Nanobody edits against a SnoaL-like protein

The starting design was a 121-residue nanobody modelled with all three CDR loops against its target, a SnoaL-like domain-containing protein from Hyphomonadaceae.

Target: MGKEAFSRWLAAYAAALSNGNWTSCAKLFTEDAIFLPTPFDSPVRGGDRISAHLQAAWSRFDRVDFTAEAIAPGWAHWHVAAGLDVLEESVRFDGLLNAEFTGAEACTRLVLWTESLSPHEDDILAQRDA

Starting binder: QVQLVESGGGLVQAGGSLRLSCAASGFTLGLSVVHWYRQAPGKEREWVAAILVILGSGHYADSVKGRFTISRDNAKNTVYLQMNSLKPEDTAVYYCNVILLLTPDPEYEYWGQGTQVTVSA

Predicted complex (target, then binder):
């Protein structure tokens, strides 16, 4: 898939998650698409089931601000700021995705790698800065 | 099997201290909010404290600020409520409640069985 086509798909994916547009999210995938929430999980199959999975996974947060940057064909670095309004807290997620296509702009296989980040000094990841 | 087990309740004199534990098995607390609630006889359930486990940040009801501290031990998959300067008004059954974040599972909320705290004058 060309760089511009992947960037368009990635922007649509980020917008769908950020805006909670789950019908649009489902249409980003083929009918037989495979989603691996982690590389070792059992796959979720089909665009409607993939969209429902993502909706359920993120729905416990009041706000989701999903951003992503293409780093190679079919590869992106992504970041989420996910808000919990009652606690006035935000959880940050950072990760990679790999997306495969069959030449159309609908994804046939999506794999996520996810890390949870904290902006606080006692975050394990922050302690690695030196 | 998914379980939450509260412990650490008991009888204590006013001004005393207790530490409640909420230990999870069958799932990891990491990406969760853990709440403590309490309910005295004849009263509605009252929110006490919460911890966003990934960040370790505690939140408290006004009635317990400065006296109670919520904390976590990730290695033991356990959340604690340290209760100091206890008052008779703190007498209640204390419940832990876990809300899992970032999960597709429709069963994302768990409650413990409760542990009794009794503060005598």
């Amino acid at each position: 898939m060309g760089k511009e086509a992947f960037s368009r798909w990635l922007a649509a994916y980020a917008a769908a998650l950020s805006n909670g547009n789950w019908t649009s999210c489902a249409k980003l995938f083929t009918e037989d698409a495979i989603f691996l929430p982690t590389p070792f999980d059992s796959p979720v199959r089909g665009g409607d089931r993939i969209s429902a999975h993502l909706q359920a996974a993120w729905s416990r947060f009041d706000r989701v601000d999903f951003t992503a940057e293409a780093i190679a064909p079919g590869w992106a670095h992504w970041h989420v700021a996910a808000g919990l309004d009652v606690l006035e807290e935000s959880v940050r997620f950072d990760g990679l995705l790999n997306a495969e296509f069959t030449g159309a702009e609908a994804c046939t296989r999506l794999v996520l790698w996810t890390e949870s980040l904290s902006p606080h000094e006692d975050d394990i990841l922050a302690q690695r800065d030196a | 099997q998914v379980q939450l087990v509260e412990s650490g309740g008991g009888l204590v004199q006013a001004g005393g201290s207790l530490r409640l534990s909420c230990a999870a098995s069958g799932f990891t607390l990491g990406l969760s909010v853990v709440h403590w609630y309490r309910q005295a006889p004849g009263k509605e359930r009252e929110w006490v404290a919460a911890i966003l486990v990934i960040l370790g940040s505690g939140h408290y009801a006004d009635s317990v600020k400065g006296r109670f501290t919520i904390s976590r031990d990730n290695a033991k998959n356990t959340v604690y409520l340290q209760m100091n300067s206890l008052k008779p008004e703190d007498t209640a059954v204390y419940y832990c409640n876990v809300i899992l974040l970032l999960t597709p599972d429709p069963e994302y909320e768990y409650w413990g069985q409760g542990t009794q705290v009794t503060v005598s004058a």

Every structure and outcome here reflects a computed view of the interface, not a measurement. Numbering is sequential along each chain rather than by an antibody scheme.

In the binder's CDR1, Leu31 and Val33 rested on target Phe93 and Leu87, respectively. CDR2 covered target Leu84 and Val91 and hydrogen-bonded to Glu89. CDR3 paired its backbone with that of target Ala57 and placed leucines against target Trp58, Phe61 and Phe93. Each candidate was made by editing the incumbent, the best binder so far, and was compared with it.

The first candidate combined L100D and Y108I in CDR3, where Leu100 grazed target Arg60 and Tyr108 lay against it. Predicted binding deteriorated sharply, and no reliable pose emerged. Aspartate might seem a natural partner for arginine, but the pair may have removed useful nonpolar support.

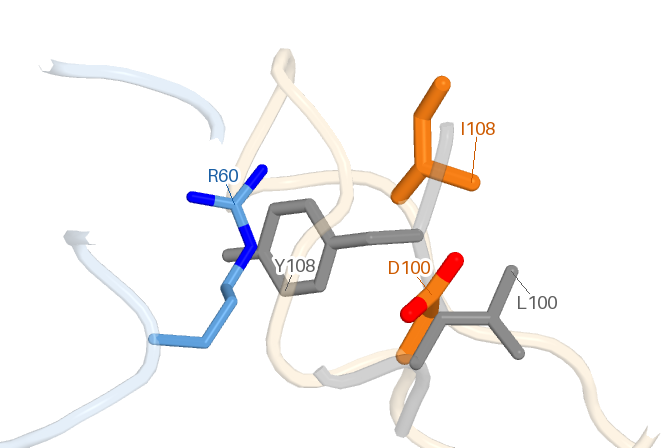
L100D and Y108I overlaid on the earlier pose near target Arg60, with old side chains gray, new ones orange and target residues blue. Throughout, dashed lines are the polar contacts of just the one model drawn; the discussion ignores those that don't recur across predictions.

P104S and Y108P replaced CDR3 residues that touched target His53 and Arg60, respectively. The pair appeared highly detrimental to modelled binding. Ser104 added a hydrogen bond to His53 and Pro108 still met Arg60, so the contacts did not explain the loss. Proline at 108 may have strained the loop.

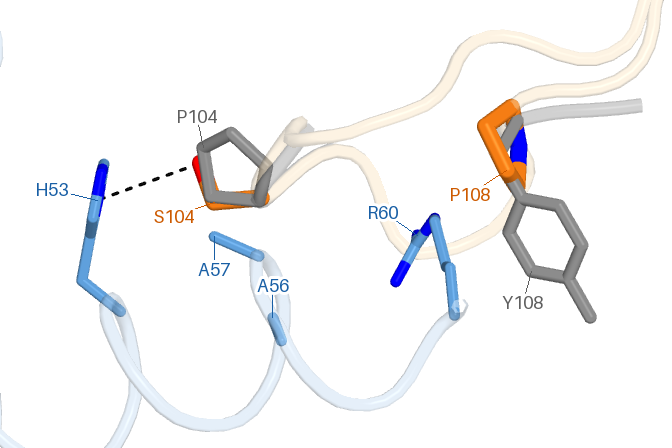
P104S and Y108P with target His53, Ala56, Ala57 and Arg60.

H59F and P104N changed CDR2's His59, which touched target Leu87 and hydrogen-bonded to Glu89, and the proline beside target His53. In silico, affinity fell far below the incumbent's. The binder could not be placed with confidence. Phenylalanine cannot make histidine's hydrogen bond, although either edit could have been responsible.

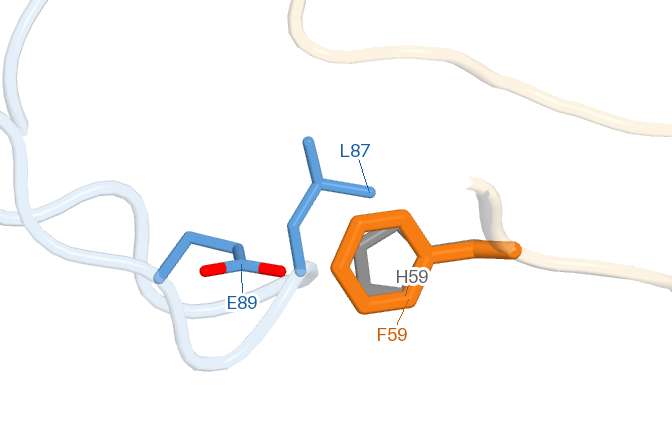
H59F overlaid on the earlier pose, with target Leu87 and Glu89.

L101I and P104S altered CDR3, where Leu101 leaned on target Phe61 and Leu84, and Pro104 on His53. The result was an improvement in predicted binding, and this candidate became the incumbent. Ile101 kept the Phe61 contact and Ser104 hydrogen-bonded to His53. Binder Leu100 and Thr103 gained backbone hydrogen bonds to target Arg60, and binder Leu102 reached Phe61, suggesting that the edits together seated the loop better.

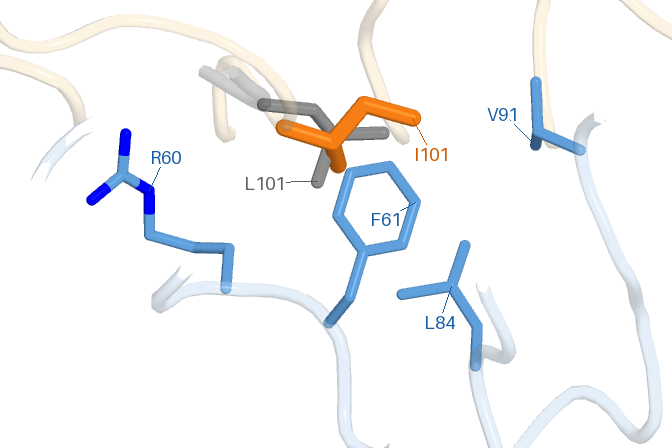
L101I with target Arg60, Phe61, Leu84 and Val91.

L31E and Y108S replaced the CDR1 leucine on target Phe93 and the CDR3 tyrosine on target Arg60. The candidate was dropped, as it was expected to bind far worse. Its pose was uncertain. A charge beside an aromatic patch and the loss of a ring against arginine were both plausible costs.

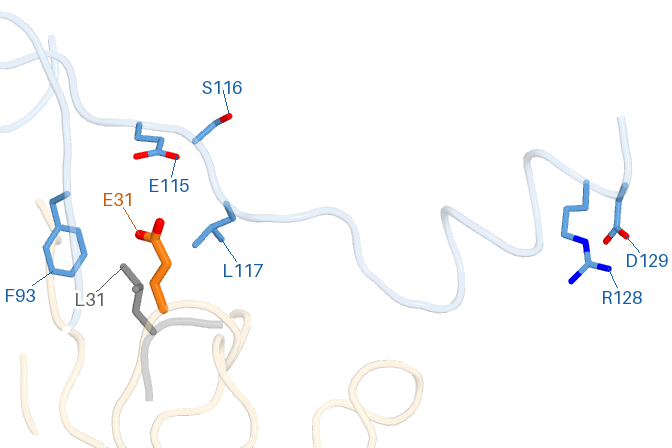
L31E with target residues including Phe93, Glu115 and Ser116.

H59Y and S104K exchanged the binder's hydrogen-bond partners for target Glu89 and His53, respectively. Computed binding deteriorated greatly, leaving no dependable pose. Both replacements were larger and may have fitted these polar sites poorly.

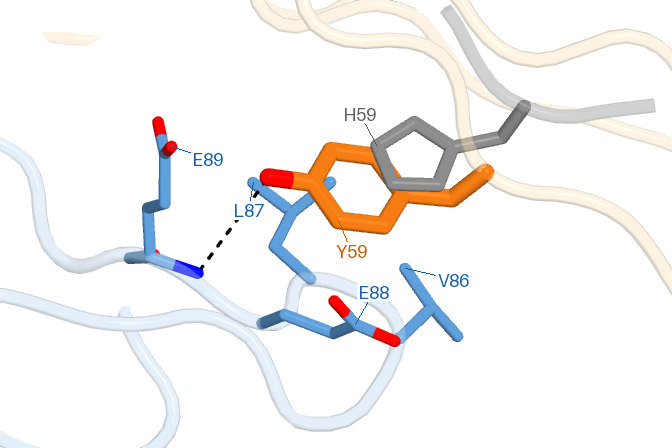
H59Y with target Val86, Leu87, Glu88 and Glu89.

T103M and Y108W changed CDR3's Thr103, which made backbone hydrogen bonds with target Ala57 and Arg60, and Tyr108, which rested on Arg60. The edits appeared strongly detrimental to predicted binding. No trustworthy pose was available to inspect, but the added bulk may have disturbed the loop's fit along the target helix.

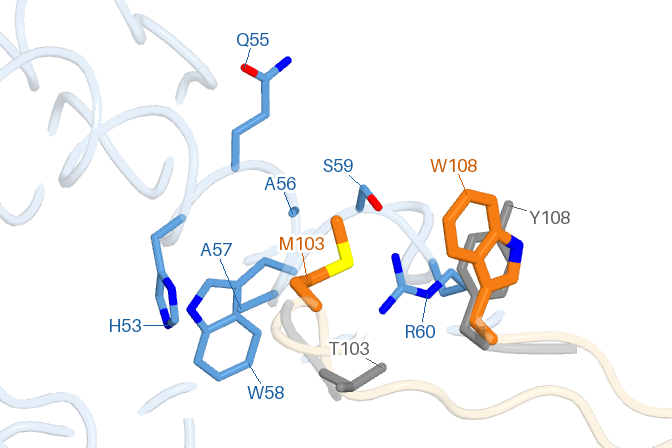
T103M and Y108W overlaid on the earlier pose, with target residues including Ala57, Trp58 and Arg60.

T28D and S104V altered CDR1's Thr28, which had no stable target contact, and the serine bonded to target His53. Modelled affinity declined steeply relative to the incumbent. Val104 touched target His53, Ala56 and Ala57, but binder Leu100 and Thr103 lost their respective backbone bonds to Arg60 and Ala57, and binder Leu102 left target Phe61. Valine may have displaced the loop, though a role for Asp28 could not be excluded.

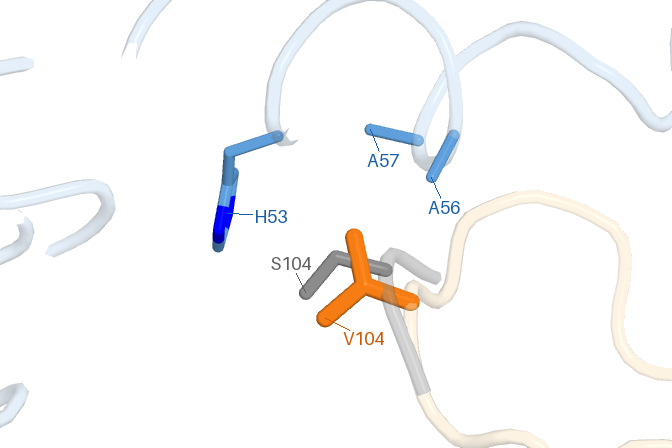
S104V with target His53, Ala56 and Ala57.

L31I alone reshaped the CDR1 side chain lying on target Phe93. It brought a decline in predicted binding. Ile31 still touched Phe93, and binder Ile101 gained contact with target Arg60, so the contacts offered no clear reason.

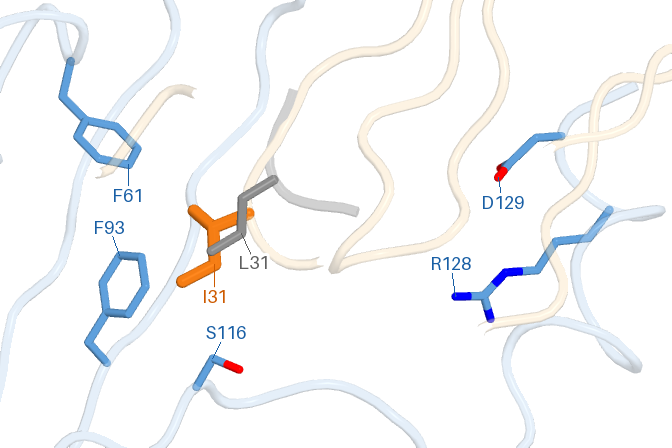
L31I with target residues including Phe61, Phe93 and Ser116.

L55M and L102F changed CDR2's Leu55, by then only brushing target Pro119 and nearby residues, and CDR3's Leu102, set among target Ala57, Trp58, Phe61 and Phe93. This candidate was predicted to bind better and was kept as the incumbent. Met55 settled on Pro119, while Phe102 retained the leucine's partners. Binder Leu31 reached target Ser116, and binder Ile54 gained a backbone hydrogen bond to target Ser118. A ring plausibly suited the aromatic cluster, but neither edit was tested alone.

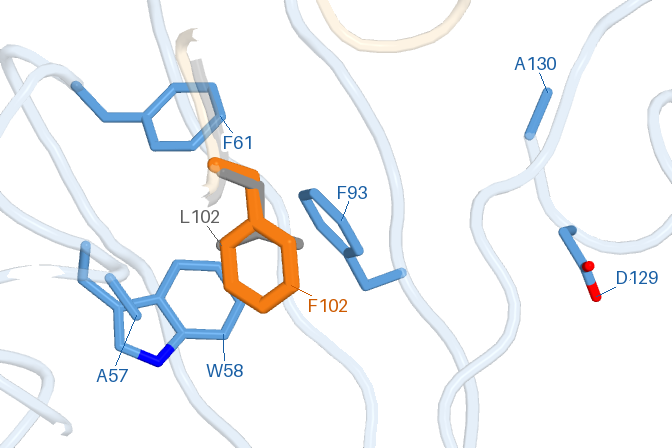
L102F with target residues including Ala57, Trp58, Phe61 and Phe93.

S57A removed the CDR2 hydroxyl that hydrogen-bonded to target Glu89. Computed binding deteriorated severely. Ala57 scarcely reached the glutamate, and a new contact there from binder Met55 did not compensate. The carboxylate probably needed a hydrogen-bond donor more than nonpolar cover.

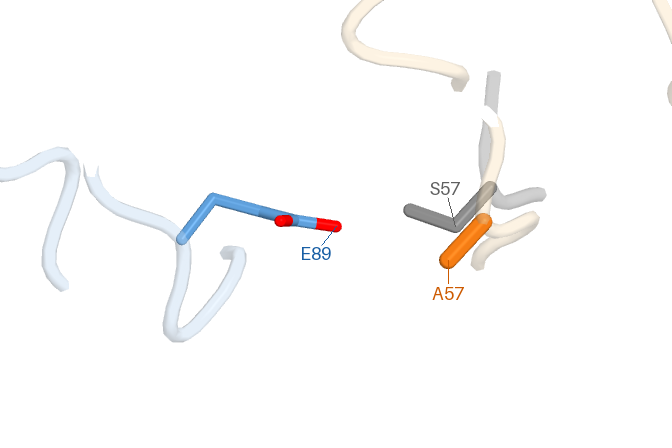
S57A with target Glu89.

L31I and S104R replaced the leucine touching target Phe93 and Ser116 and the serine bonded to target His53. Together they appeared detrimental to modelled binding. Ile31 met target Val91 and Phe93, and binder Ile101 reached target Arg60. Arg104 lay against target Pro37 and His53 and formed a salt bridge with Asp41, but lacked the His53 hydrogen bond. The bridge may not have repaid the cost of ordering a long, charged side chain.

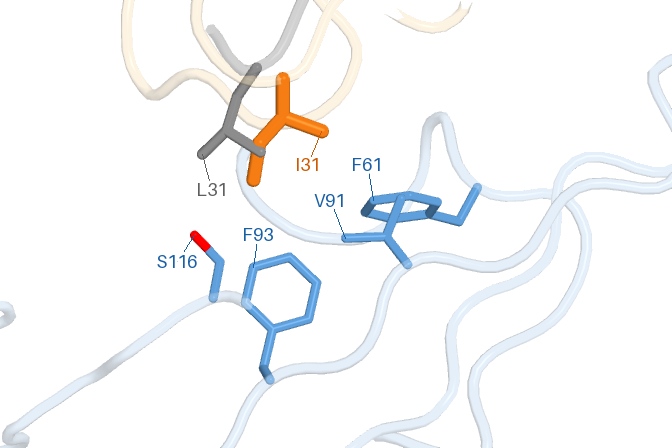
L31I with target Phe61, Val91, Phe93 and Ser116.

Y108F took the hydroxyl off the CDR3 ring resting on target Arg60. In silico, affinity was on par with the incumbent's, and Tyr108 stayed. Phe108 made the same contact, suggesting that the ring mattered more than its hydroxyl.

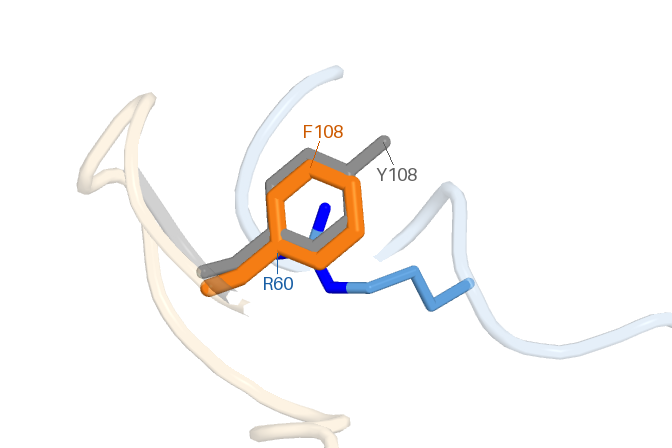
Y108F with target Arg60.

L31I was then tried alone on the incumbent carrying Met55 and Phe102, where Leu31 touched target Phe93 and Ser116. It yielded an improvement in predicted binding and was carried forward. Ile31 contacted target Val91 and Phe93, while binder Ile101 gained both packing and a backbone hydrogen bond with target Arg60. The same edit had lost before Met55 and Phe102 arrived, so its value apparently depended on them, perhaps because positions 31 and 102 shared Phe93. The result also pointed to Arg104 as the liability when L31I was paired with S104R.

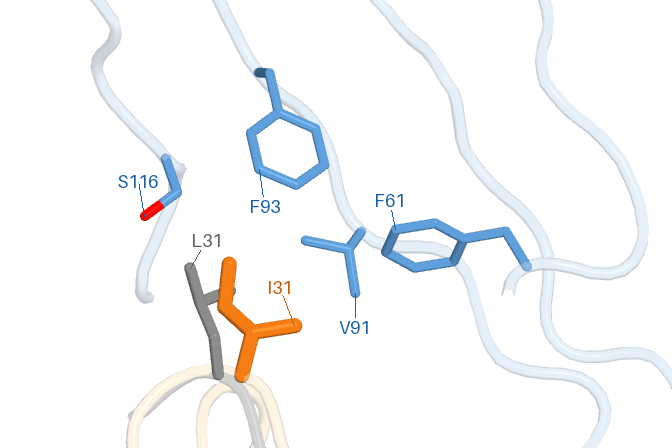
L31I beside target Phe61, Val91, Phe93 and Ser116.

M55Y and Y108W enlarged the binder residues resting on target Pro119 and Arg60, respectively. The candidate was dropped, with far weaker predicted binding and no convincing pose. Either ring may have crowded its site; tryptophan at 108 was never tested alone.

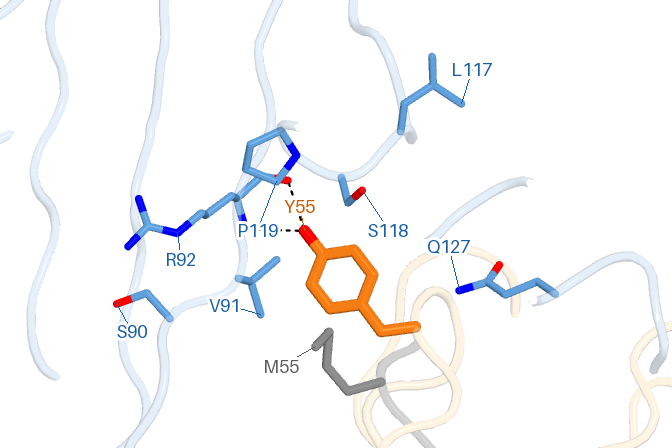
M55Y with target residues including Ser90, Leu117 and Pro119.

The best design overall carried L31I, L55M, L101I, L102F and P104S. It had a confidently modelled interface and was predicted to bind far better than the start.

Final binder: QVQLVESGGGLVQAGGSLRLSCAASGFTLGISVVHWYRQAPGKEREWVAAILVIMGSGHYADSVKGRFTISRDNAKNTVYLQMNSLKPEDTAVYYCNVILIFTSDPEYEYWGQGTQVTVSA

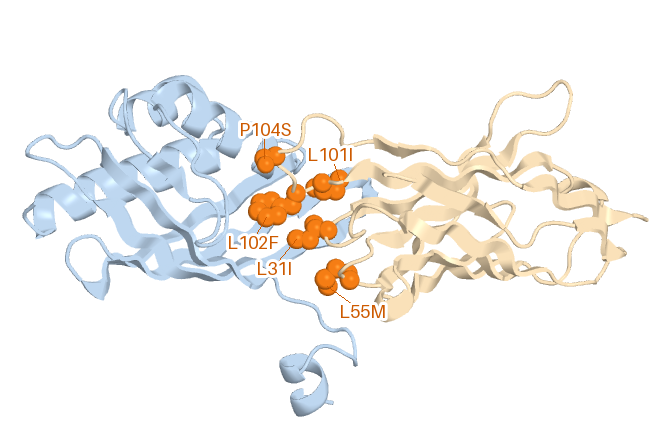
The final complex, with the target pale blue, the binder pale orange and side chains that differ from the start as orange spheres.

The predictions favored a hydrophobic center, with binder Ile31 on target Val91 and Phe93, Ile101 on Phe61 and Leu84, and Phe102 among Trp58, Phe61 and Phe93. Binder Val33, Leu52, Ile54 and Met55 extended that nonpolar surface. Around it, they favored hydrogen-bond donors facing target Glu89, clearly binder Ser57 and probably His59, and a CDR3 held by backbone hydrogen bonds to target Ala57 and Arg60. A small polar residue suited binder position 104, although in the final model the serine touched target His53 without a hydrogen bond. Tyrosine or phenylalanine served at binder position 108.

The predictions disfavored losing the binder's hydroxyl at 57 or placing arginine at 104. On the weaker evidence of paired edits, they also disfavored acidic residues at 31 or 100, larger rings at 59, and tryptophan or nonaromatic residues at 108.